# Reading a nanobody interface on a STAS domain, one variant at a time

The target is a STAS domain-containing protein from Streptomyces. STAS domains take their name from sulfate transporters and anti-sigma factor antagonists, two families in which they occur. The sequence used here may be one domain of a longer protein.

Target: MTPSSPDPLTIIVTTPRSDTVEVRLDGEMDDETSYEVVDTVRQLLRVHRGVSRLELHCGPAMTGDSTGLAALLIIRRLAEADDVRLILTGRHPLTGEGGPG

The binder is a nanobody, a single antibody domain that recognises its target mainly through three loops, CDR1, CDR2 and CDR3.

Starting nanobody: QVQLQESGGGSVQAGGSLRLSCVASGSIEGIISMDWYRQAPGKQRELVAGIIGKRTLYYGDFVKGRFTISRDNAKNTVYLQMDSLKPEDTAVYYCAAKDEDDEGGLPQYWGHGTQVTVSS

Co-folded model of the target and the binder:
Amino acid sequence: MTPSSPDPLTIIVTTPRSDTVEVRLDGEMDDETSYEVVDTVRQLLRVHRGVSRLELHCGPAMTGDSTGLAALLIIRRLAEADDVRLILTGRHPLTGEGGPG
Amino acid sequence: QVQLQESGGGSVQAGGSLRLSCVASGSIEGIISMDWYRQAPGKQRELVAGIIGKRTLYYGDFVKGRFTISRDNAKNTVYLQMDSLKPEDTAVYYCAAKDEDDEGGLPQYWGHGTQVTVSS
């Protein structure tokens, strides 16, 4: 069994309510696209100054490798600096939850 | 000096599909996003979908998976695939673009709009 080509990462943003920004990661992250995810979150927090919640939905291709973990830790720090609660859903290394996203 | 040209509008029955296209020309190197907005009679203009940068997509909450935005960078064209159309989707659809120095305001550049009419 050979590894498949990585799917391109897509970042999908919605605002389900006035206090919340939701970010869904679809596809695979590598070193270069991890910068784009972090930059996207930084920009979203700057634009959405009134939000108190950032929901980050990690798709099934998001792994616990060092690239994904580093990006999530940076995102957590960014949210904490702005008093925004980071809510992680889906499968990712930081919660151990496999619950609904 | 950015020009946006929409195409693909028209009339369709409910449940049908349309694909809108927007071609950007002119001094496009500073454009950081391209979006679709719509405005129905008597309503405010609202965001339908947008592409920011290379891989970030936004969708309005009413879209609920029925529309898909995409881009062909070689053609400087953004598409809006509209499926499962409802009469409530009847509106003029506008292509819009933002400059990289925009600080969160409305898009600086607008097309002329293309009419989409969905009959029951």

Residues in both chains are numbered sequentially from the first one shown. Everything below, structures and verdicts alike, is a computer prediction; no binding has been measured.

## The site: a target strand beside a helix

The site combines two surfaces. One is a target strand, Thr10 to Thr14, with Pro8 and Leu9 leading into it and Thr15 and Pro16 following. The other is helical and includes Thr33, Glu36, Thr40, Gln43, Leu44, Arg46 and Val47.

In the starting model, the nanobody meets this site mostly with CDR2. Its Arg55, Leu57 and Tyr59 form backbone hydrogen bonds with the target's Ile11 and Val13, so the two chains pair like neighbouring strands. The side chains add to this. Arg55 forms a salt bridge with Glu36 and also hydrogen-bonds to the backbone of Leu9. Thr56 sits against Ile11, Leu57 against Thr10, Tyr58 against Val13 and Leu44, and Tyr59 against Ile12.

Each variant is compared with the parent, the best design so far. Its replacements are kept only if the modelled interaction gets stronger.

## The CDR2 strand

The first variant is L57I/Y58L, two neighbouring changes in CDR2. The modelled interaction gets weaker. In the parent, Leu57 lies on the target's Thr10 and pairs through its backbone with Ile11 and Val13, while Tyr58 covers Val13 and Leu44. The variant has no reliably predicted placement, so its new contacts can't be read. Both incoming side chains are hydrophobic, and the parent's contacts don't explain the drop.

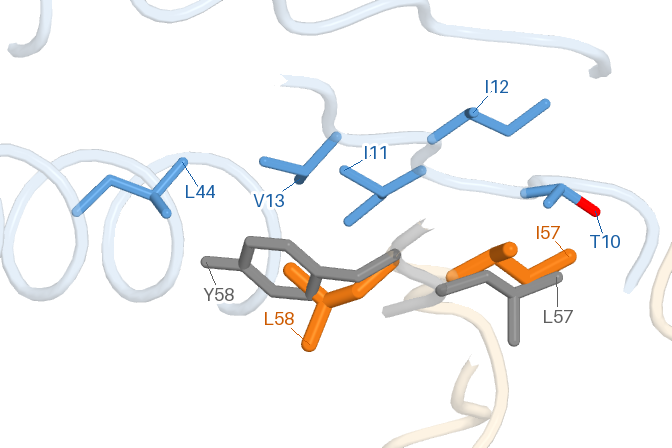
Close-up of L57I/Y58L, with the old side chains in gray, the new ones in orange and the target's Thr10, Ile11, Ile12, Val13 and Leu44 in blue. The close-ups each come from a single predicted structure, whose polar contacts are dashed; some don't hold up in repeat predictions, and the text doesn't count them.

R55Y/L57V changes two of the three residues that pair with the target strand. The modelled interaction gets much weaker. Arg55 is the busiest binder residue in the parent: it reaches Leu9, Ile11 and Thr33 as well as forming the salt bridge with Glu36. Tyrosine is normally uncharged, so it can't replace that salt bridge, which is a likely reason for some of the damage. L57V trims a hydrophobic side chain in the same variant, and its share can't be separated.

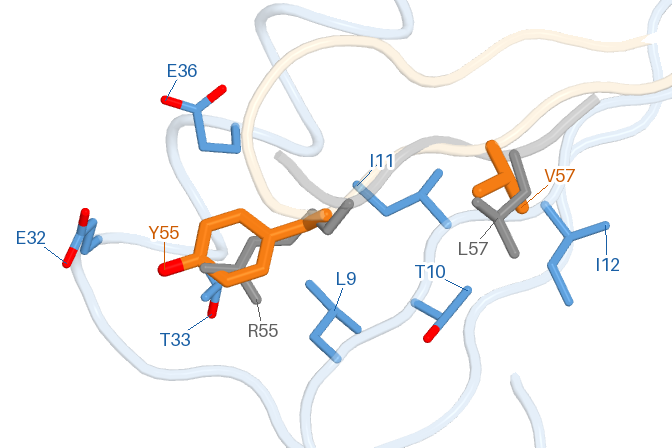
Close-up of R55Y/L57V, with the target's Leu9, Thr10, Ile11, Ile12, Glu32, Thr33 and Glu36.

Y58E/Y59P replaces two adjacent tyrosines. The modelled interaction gets weaker. Tyr58 rests on the target's Val13 and Leu44, both hydrophobic, and Tyr59 covers Ile12 while its backbone bonds to Val13. Glutamate would bring a negative charge towards the Val13 and Leu44 patch, which probably suits it poorly. Proline also changes the backbone at a pairing position, so the result belongs to the two replacements together.

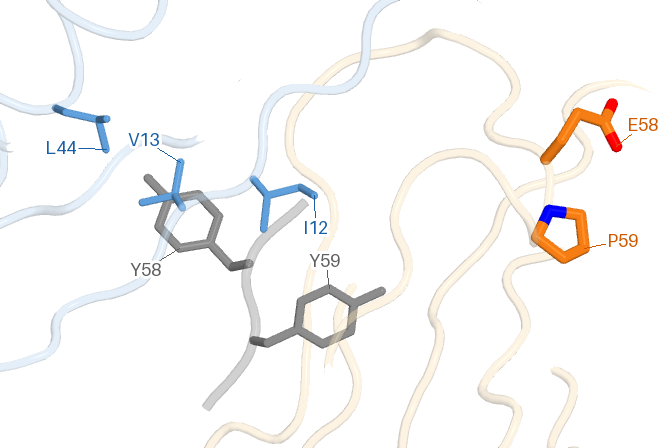
Close-up of Y58E/Y59P, the variant laid onto the earlier design's pose, with the target's Ile12, Val13 and Leu44.

Y58W/Y59N works on the same two tyrosines, this time with a larger aromatic at 58 and a small polar residue at 59. The modelled interaction gets much weaker. The parent's contacts at stake are again Val13 and Leu44 for Tyr58, and Ile12 and Val13 for Tyr59. No trustworthy placement is predicted for the variant, so the model can't say which replacement costs more. An aromatic ring at 58 is evidently not enough to protect the variant as a whole.

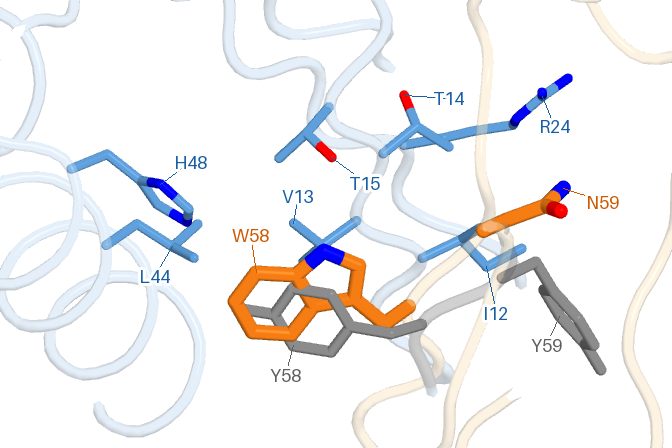
Close-up of Y58W/Y59N, with the target's Ile12, Val13, Thr14, Thr15, Arg24, Leu44 and His48.

K54T/T56I/L57I/Y59D rewrites much of the CDR2 strand. The modelled interaction gets much weaker. In the parent, Lys54 only grazes Glu36, Thr56 sits on Ile11, and Leu57 and Tyr59 hold their places in the strand pairing. One plausible contribution is the loss of a positive charge near the target's negative Glu36 when lysine becomes threonine. With four changes at once and no dependable pose, that remains a partial explanation.

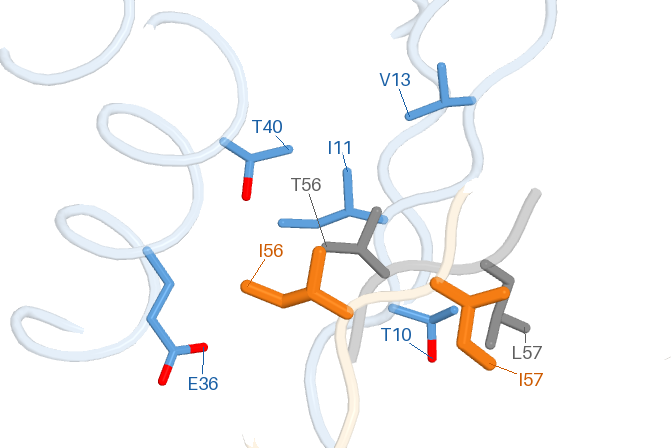
Close-up of T56I and L57I from this variant, with the target's Thr10, Ile11, Val13, Glu36 and Thr40.

## Where CDR2 and CDR3 flank the helix

Y58I/E103P pairs a CDR2 change with one in CDR3. The modelled interaction gets stronger, and both replacements carry forward into the new parent. Ile58 still sits against Val13 but gives up Tyr58's contact with Leu44. At 103, glutamate had no steady contact with the target, whereas proline now rests on Gln43 and Val47. An uncharged, fairly hydrophobic side chain probably suits the neighbourhood of Val47 better than a charged one. Because the changes arrive together, neither can be given the credit alone.

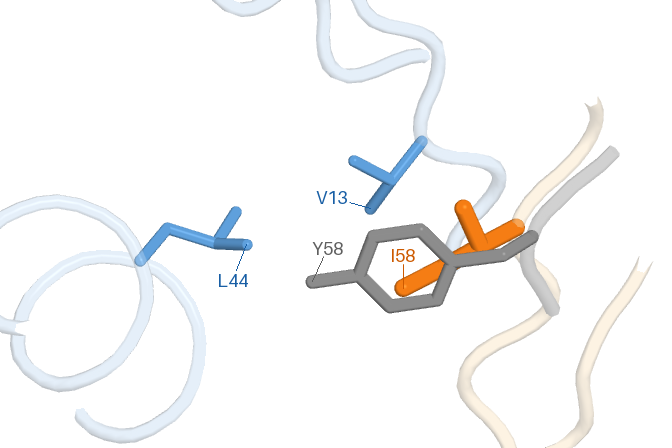
Close-up of Y58I, with the target's Val13 and Leu44.

G104S/Q108A makes two small changes in CDR3. The modelled interaction gets weaker. Gly104 made only slight contact with the target's Val47, and Ser104 makes no steady contact at all. Position 108 touches nothing on the target before or after. So little changes at the interface that the contacts don't account for the drop.

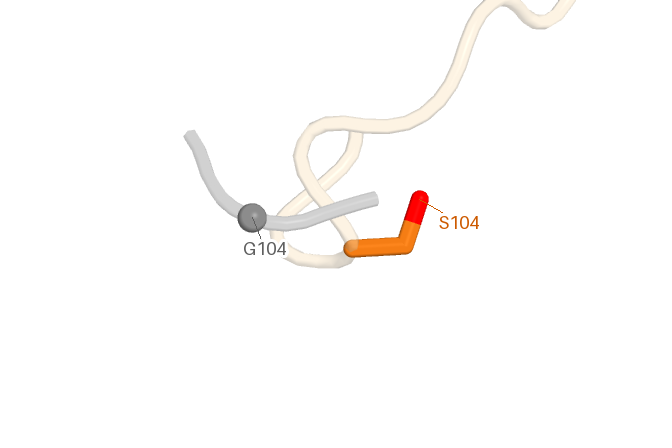
Close-up of G104S, the old binder laid onto the new pose, with no target residue close enough to be drawn.

R55Y/P103G returns to the arginine and also alters the new proline. The modelled interaction gets much weaker. Arg55 still links to Glu36 and Leu9 in this parent, and Pro103 covers Gln43 and Val47. Tyrosine again gives up the positive charge facing Glu36, the likeliest single reason. Glycine has no side chain to cover what proline covered, so the two losses can't be weighed separately.

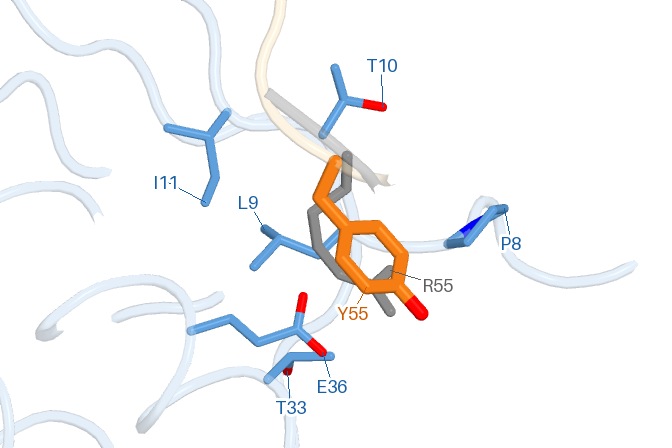
Close-up of R55Y, the variant laid onto the earlier design's pose, with the target's Pro8, Leu9, Thr10, Ile11, Thr33 and Glu36.

R55L/T56Q/Y59A/P103L changes three CDR2 residues and one in CDR3. The modelled interaction gets much weaker. Leucine at 55 could still touch hydrophobic neighbours such as Leu9 and Ile11, but it has no charge to offer Glu36, which probably matters here. The other changes disturb Thr56 on Ile11, Tyr59 on Ile12, and Pro103 on Gln43 and Val47. The variant's own contacts can't be predicted with confidence.

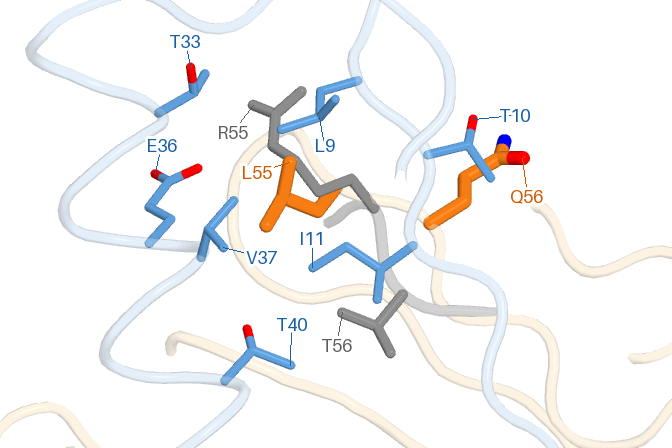
Close-up of R55L and T56Q from this variant, with the target's Leu9, Thr10, Ile11, Thr33, Glu36, Val37 and Thr40.

T56N/L57F/P103V/G104M leaves Arg55 alone and changes its neighbours, along with two CDR3 positions. The modelled interaction gets much weaker. Phenylalanine is bulkier than leucine, and it may be too large for the place where Leu57 meets Thr10. Valine at 103 remains hydrophobic, and methionine adds a long side chain where glycine had none. An intact Arg55 evidently doesn't rescue this combination, but the model doesn't single out a culprit.

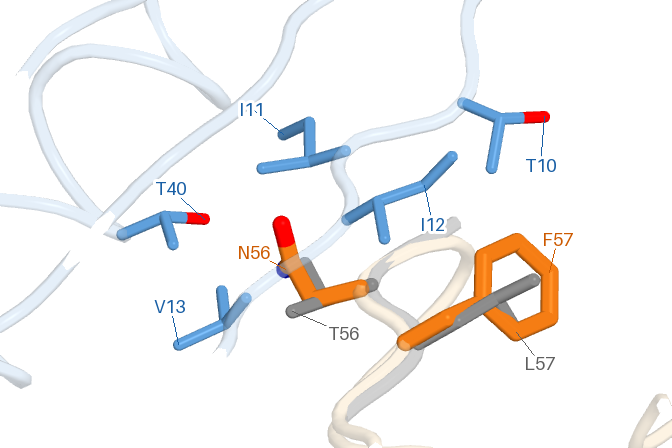
Close-up of T56N and L57F from this variant, laid onto the earlier design's pose, with the target's Thr10, Ile11, Ile12, Val13 and Thr40.

R55I/G104A combines a drastic change in CDR2 with a tiny one in CDR3. The modelled interaction gets much weaker. Isoleucine is uncharged, so the salt bridge with Glu36 has to go, and that is the most plausible reason. Gly104 only skimmed Val47, and alanine adds very little bulk. Even so, the variant doesn't test R55I by itself.

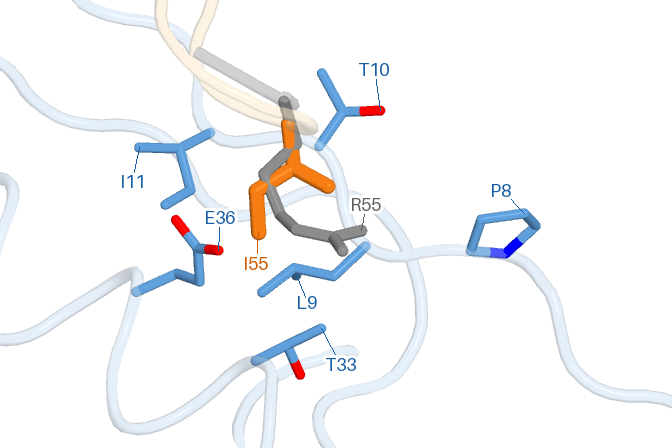
Close-up of R55I, with the target's Pro8, Leu9, Thr10, Ile11, Thr33 and Glu36.

Y59M/G104S swaps a tyrosine for a flexible hydrophobic residue and brings back serine at 104. The modelled interaction gets much weaker. Tyr59 sits on Ile12 and its backbone bonds to Val13. Methionine is hydrophobic too, so greasiness alone doesn't seem to be enough at 59. Serine at 104 was also part of a weaker variant earlier, so it may share the blame.

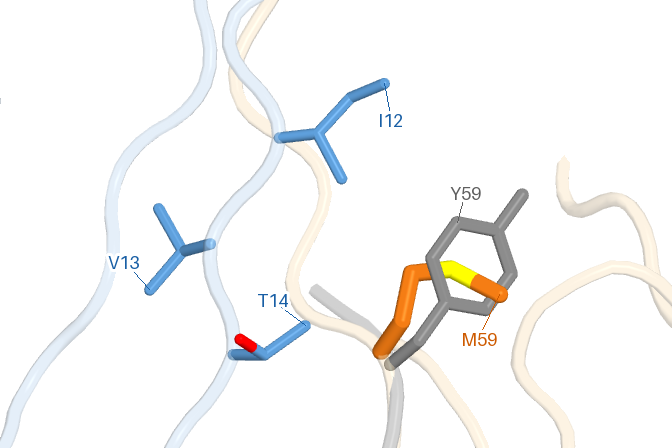
Close-up of Y59M, with the target's Ile12, Val13 and Thr14.

## The helix face, from CDR1 to CDR3

I32L/I52M/G104S/Q108A brings in CDR1 at position 32 and the start of CDR2 at position 52, with the two CDR3 changes already seen as a pair. The modelled interaction gets stronger, and all four replacements join the parent. Ile52 had no steady contact with the target, but Met52 lies against Thr40, Gln43 and Leu44. Leu32 now brushes Gln43, and Thr56 gains contact with Thr40. Methionine is longer than isoleucine, which may help it reach the helix.

This variant also makes a useful comparison. G104S/Q108A alone weakened the modelled interaction of the same parent, so adding I32L/I52M turns a loss into a gain. The benefit belongs to that pair in this setting, though not demonstrably to either member.

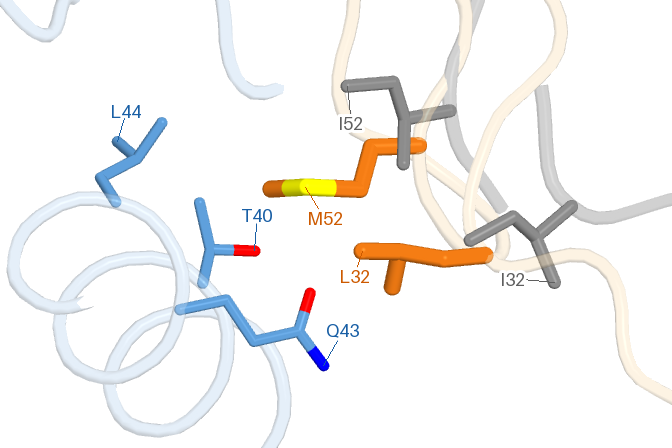
Close-up of I32L and I52M, with the target's Thr40, Gln43 and Leu44.

K98R/P107I changes two more CDR3 positions. The modelled interaction gets stronger, and both replacements are kept. Lys98 made no steady contact, while Arg98 rests against the target's Val47. Both residues are positively charged, so the gain in contact may come from arginine's larger side chain. Residue 107 touches nothing before or after, so any contribution from Ile107 is unexplained. Tyr59 gives up its contact with Ile12, yet its backbone bond to Val13 remains.

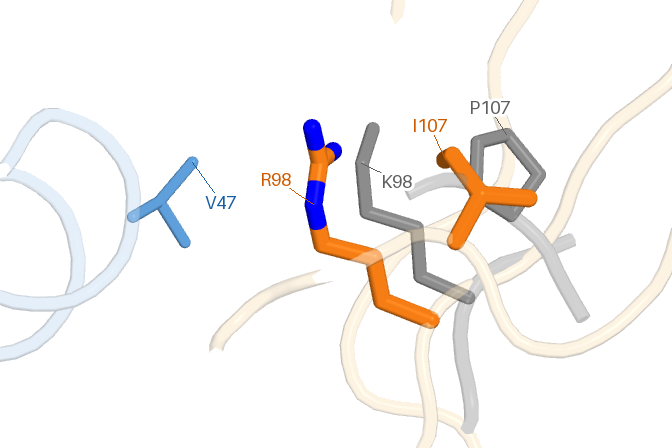
Close-up of K98R/P107I, with the target's Val47.

M52T/G105N shortens the new methionine and adds a polar side chain in CDR3. The modelled interaction gets much weaker. Met52 had covered Thr40, Gln43 and Leu44; Thr52 meets Glu36 instead. Gly105 had lightly touched Arg46 and Val47, while Asn105 grazes Asp39 and Arg42. The whole nanobody sits differently in this model. Threonine is probably too short to take over methionine's contacts, but the shift may owe something to either change.

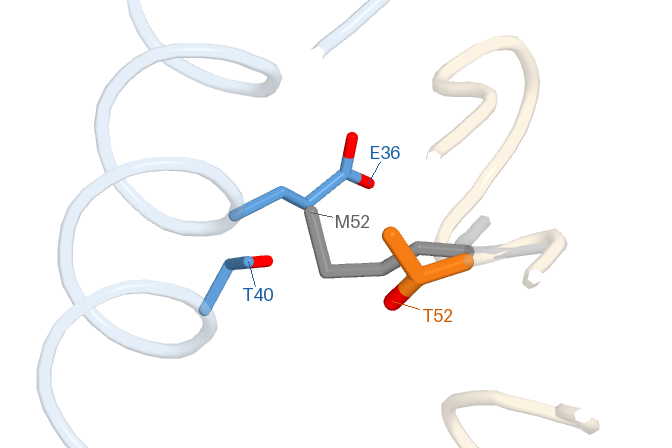
Close-up of M52T, the old binder laid onto the new pose, with the target's Glu36 and Thr40.

## Back along the strand

L57Y/Y59W puts larger aromatic residues at two pairing positions. The modelled interaction gets much weaker, even though the backbone bonds to Ile11 and Val13 all survive. In this parent Leu57 sits on both Thr10 and Ile12; Tyr57 keeps only Thr10. Contacts also vanish further away: Met52 with Thr40, Lys54 with Glu36, and Asp61 with Pro16. The added bulk may push neighbouring side chains out of place, so strand pairing alone isn't sufficient.

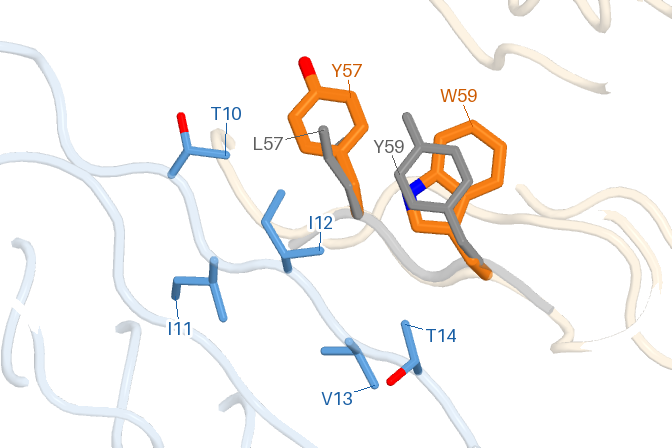
Close-up of L57Y/Y59W, with the target's Thr10, Ile11, Ile12, Val13 and Thr14.

R55H/Y59G/S104F/G105K changes both ends of the CDR2 pairing segment and two CDR3 residues. The modelled interaction gets much weaker. Arg55 in this parent touches Leu9, Thr33 and Glu36, keeps its salt bridge, and bonds through its backbone to Ile11. Histidine is shorter and often uncharged near neutral pH, so it is probably a poor stand-in. Glycine removes the whole side chain at 59, and the CDR3 changes add bulk near Arg46, so the blame stays shared.

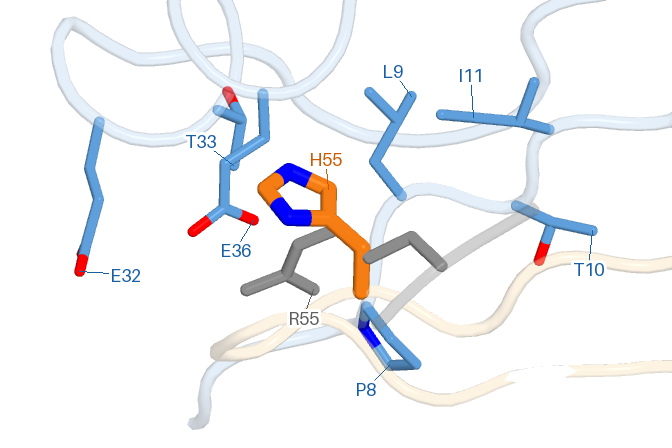
Close-up of R55H, with the target's Pro8, Leu9, Thr10, Ile11, Glu32, Thr33 and Glu36.

R55W/G105E offers a large aromatic in place of the arginine and a negative charge in place of a glycine. The modelled interaction gets much weaker. Tryptophan has plenty of surface for contact but no charge to pair with Glu36, which is the likely problem at 55. Gly105 only brushed Arg46 and Val47. What Glu105 does there is unknown, since the variant has no dependable pose.

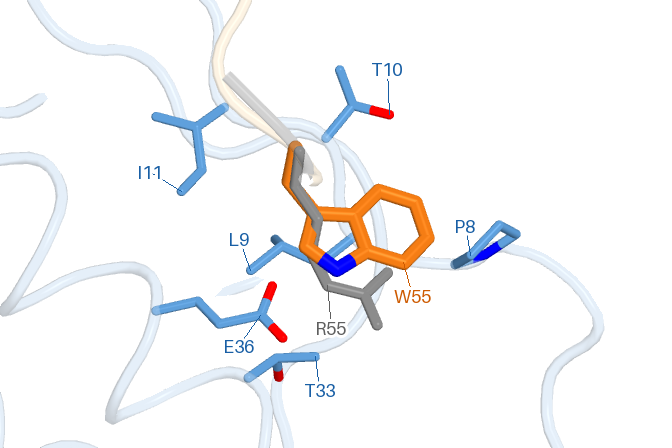
Close-up of R55W, the variant laid onto the earlier design's pose, with the target's Pro8, Leu9, Thr10, Ile11, Thr33 and Glu36.

K54N/R55L removes two neighbouring positive charges from CDR2. The modelled interaction gets much weaker. In this parent both Lys54 and Arg55 contact the target's Glu36, and Arg55 forms the salt bridge. Neither asparagine nor leucine carries a charge, so Glu36 probably loses its matching partners. The variant doesn't reveal how much each lysine or arginine contact is worth.

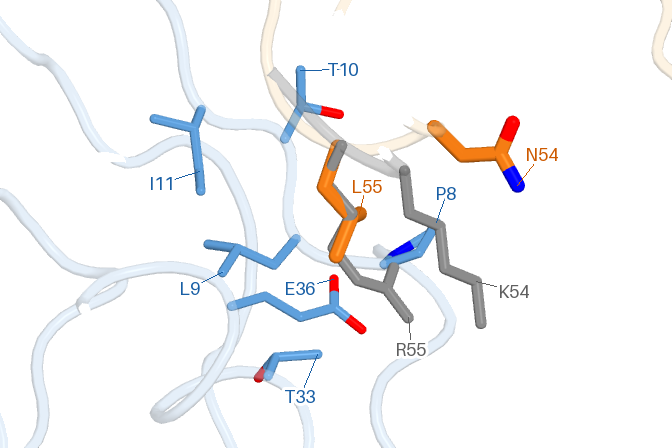
Close-up of K54N/R55L, the variant laid onto the earlier design's pose, with the target's Pro8, Leu9, Thr10, Ile11, Thr33 and Glu36.

## The best design

The overall best is the parent established by K98R/P107I. It carries Y58I/E103P, I32L/I52M/G104S/Q108A and K98R/P107I together, and its modelled interaction is much stronger than that of the starting nanobody. Confidence in its predicted interface is moderate.

Best design: QVQLQESGGGSVQAGGSLRLSCVASGSIEGILSMDWYRQAPGKQRELVAGIMGKRTLIYGDFVKGRFTISRDNAKNTVYLQMDSLKPEDTAVYYCAARDEDDPSGLIAYWGHGTQVTVSS

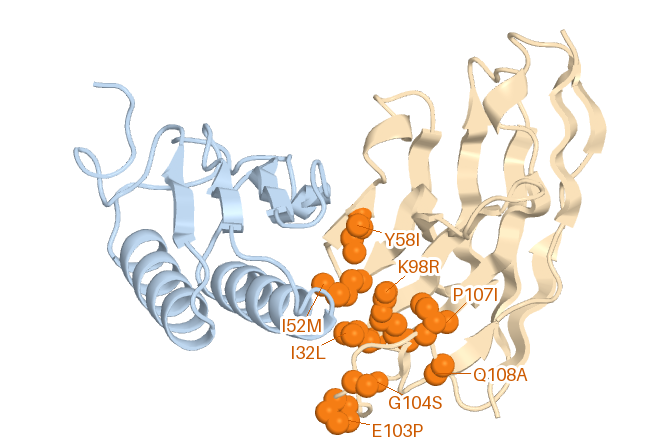
The whole final complex, with the target in pale blue, the binder in pale orange and the side chains that differ from the start shown as orange spheres.

## What this target wants from a binder

The predictions favor a CDR2 strand that pairs with the target's Ile11 and Val13 and carries a positive charge towards Glu36. Arginine at 55 has the most consistent support. Tyrosine, leucine, isoleucine, histidine and tryptophan all appear there in much weaker variants, though always with other changes. Lysine at 54 looks worth keeping beside it, since threonine and asparagine appear only in much weaker combinations.

At 57, the predictions favor leucine, a mid-sized hydrophobic residue; isoleucine, valine, phenylalanine and tyrosine all come with weaker results. Threonine at 56 and tyrosine at 59 are also best left alone, although none of their replacements was tested singly. Tyr59 seems to matter for more than its contact with Ile12, which is absent from the best design. At 58, isoleucine against Val13 is favored, but its support comes from a variant that also gained Pro103.

Facing the helix, a long hydrophobic side chain such as Met52 suits Thr40, Gln43 and Leu44, with Leu32 close by on Gln43. Arg98 adds contact at Val47. Proline is the favored choice at 103, since glycine, leucine and valine appear there only in much weaker combinations. Glycine at 105 is safest kept, again with the caveat of shared changes. Serine at 104 is acceptable in the best design but not clearly helpful, and the roles of Ala108 and Ile107 remain unexplained.

What to avoid, on these predictions, is giving up the charge facing Glu36, placing acidic groups against Val13 and Leu44, or crowding the paired strand with bulky aromatics. Keeping the backbone bonds is not enough if the side chains around them lose their places.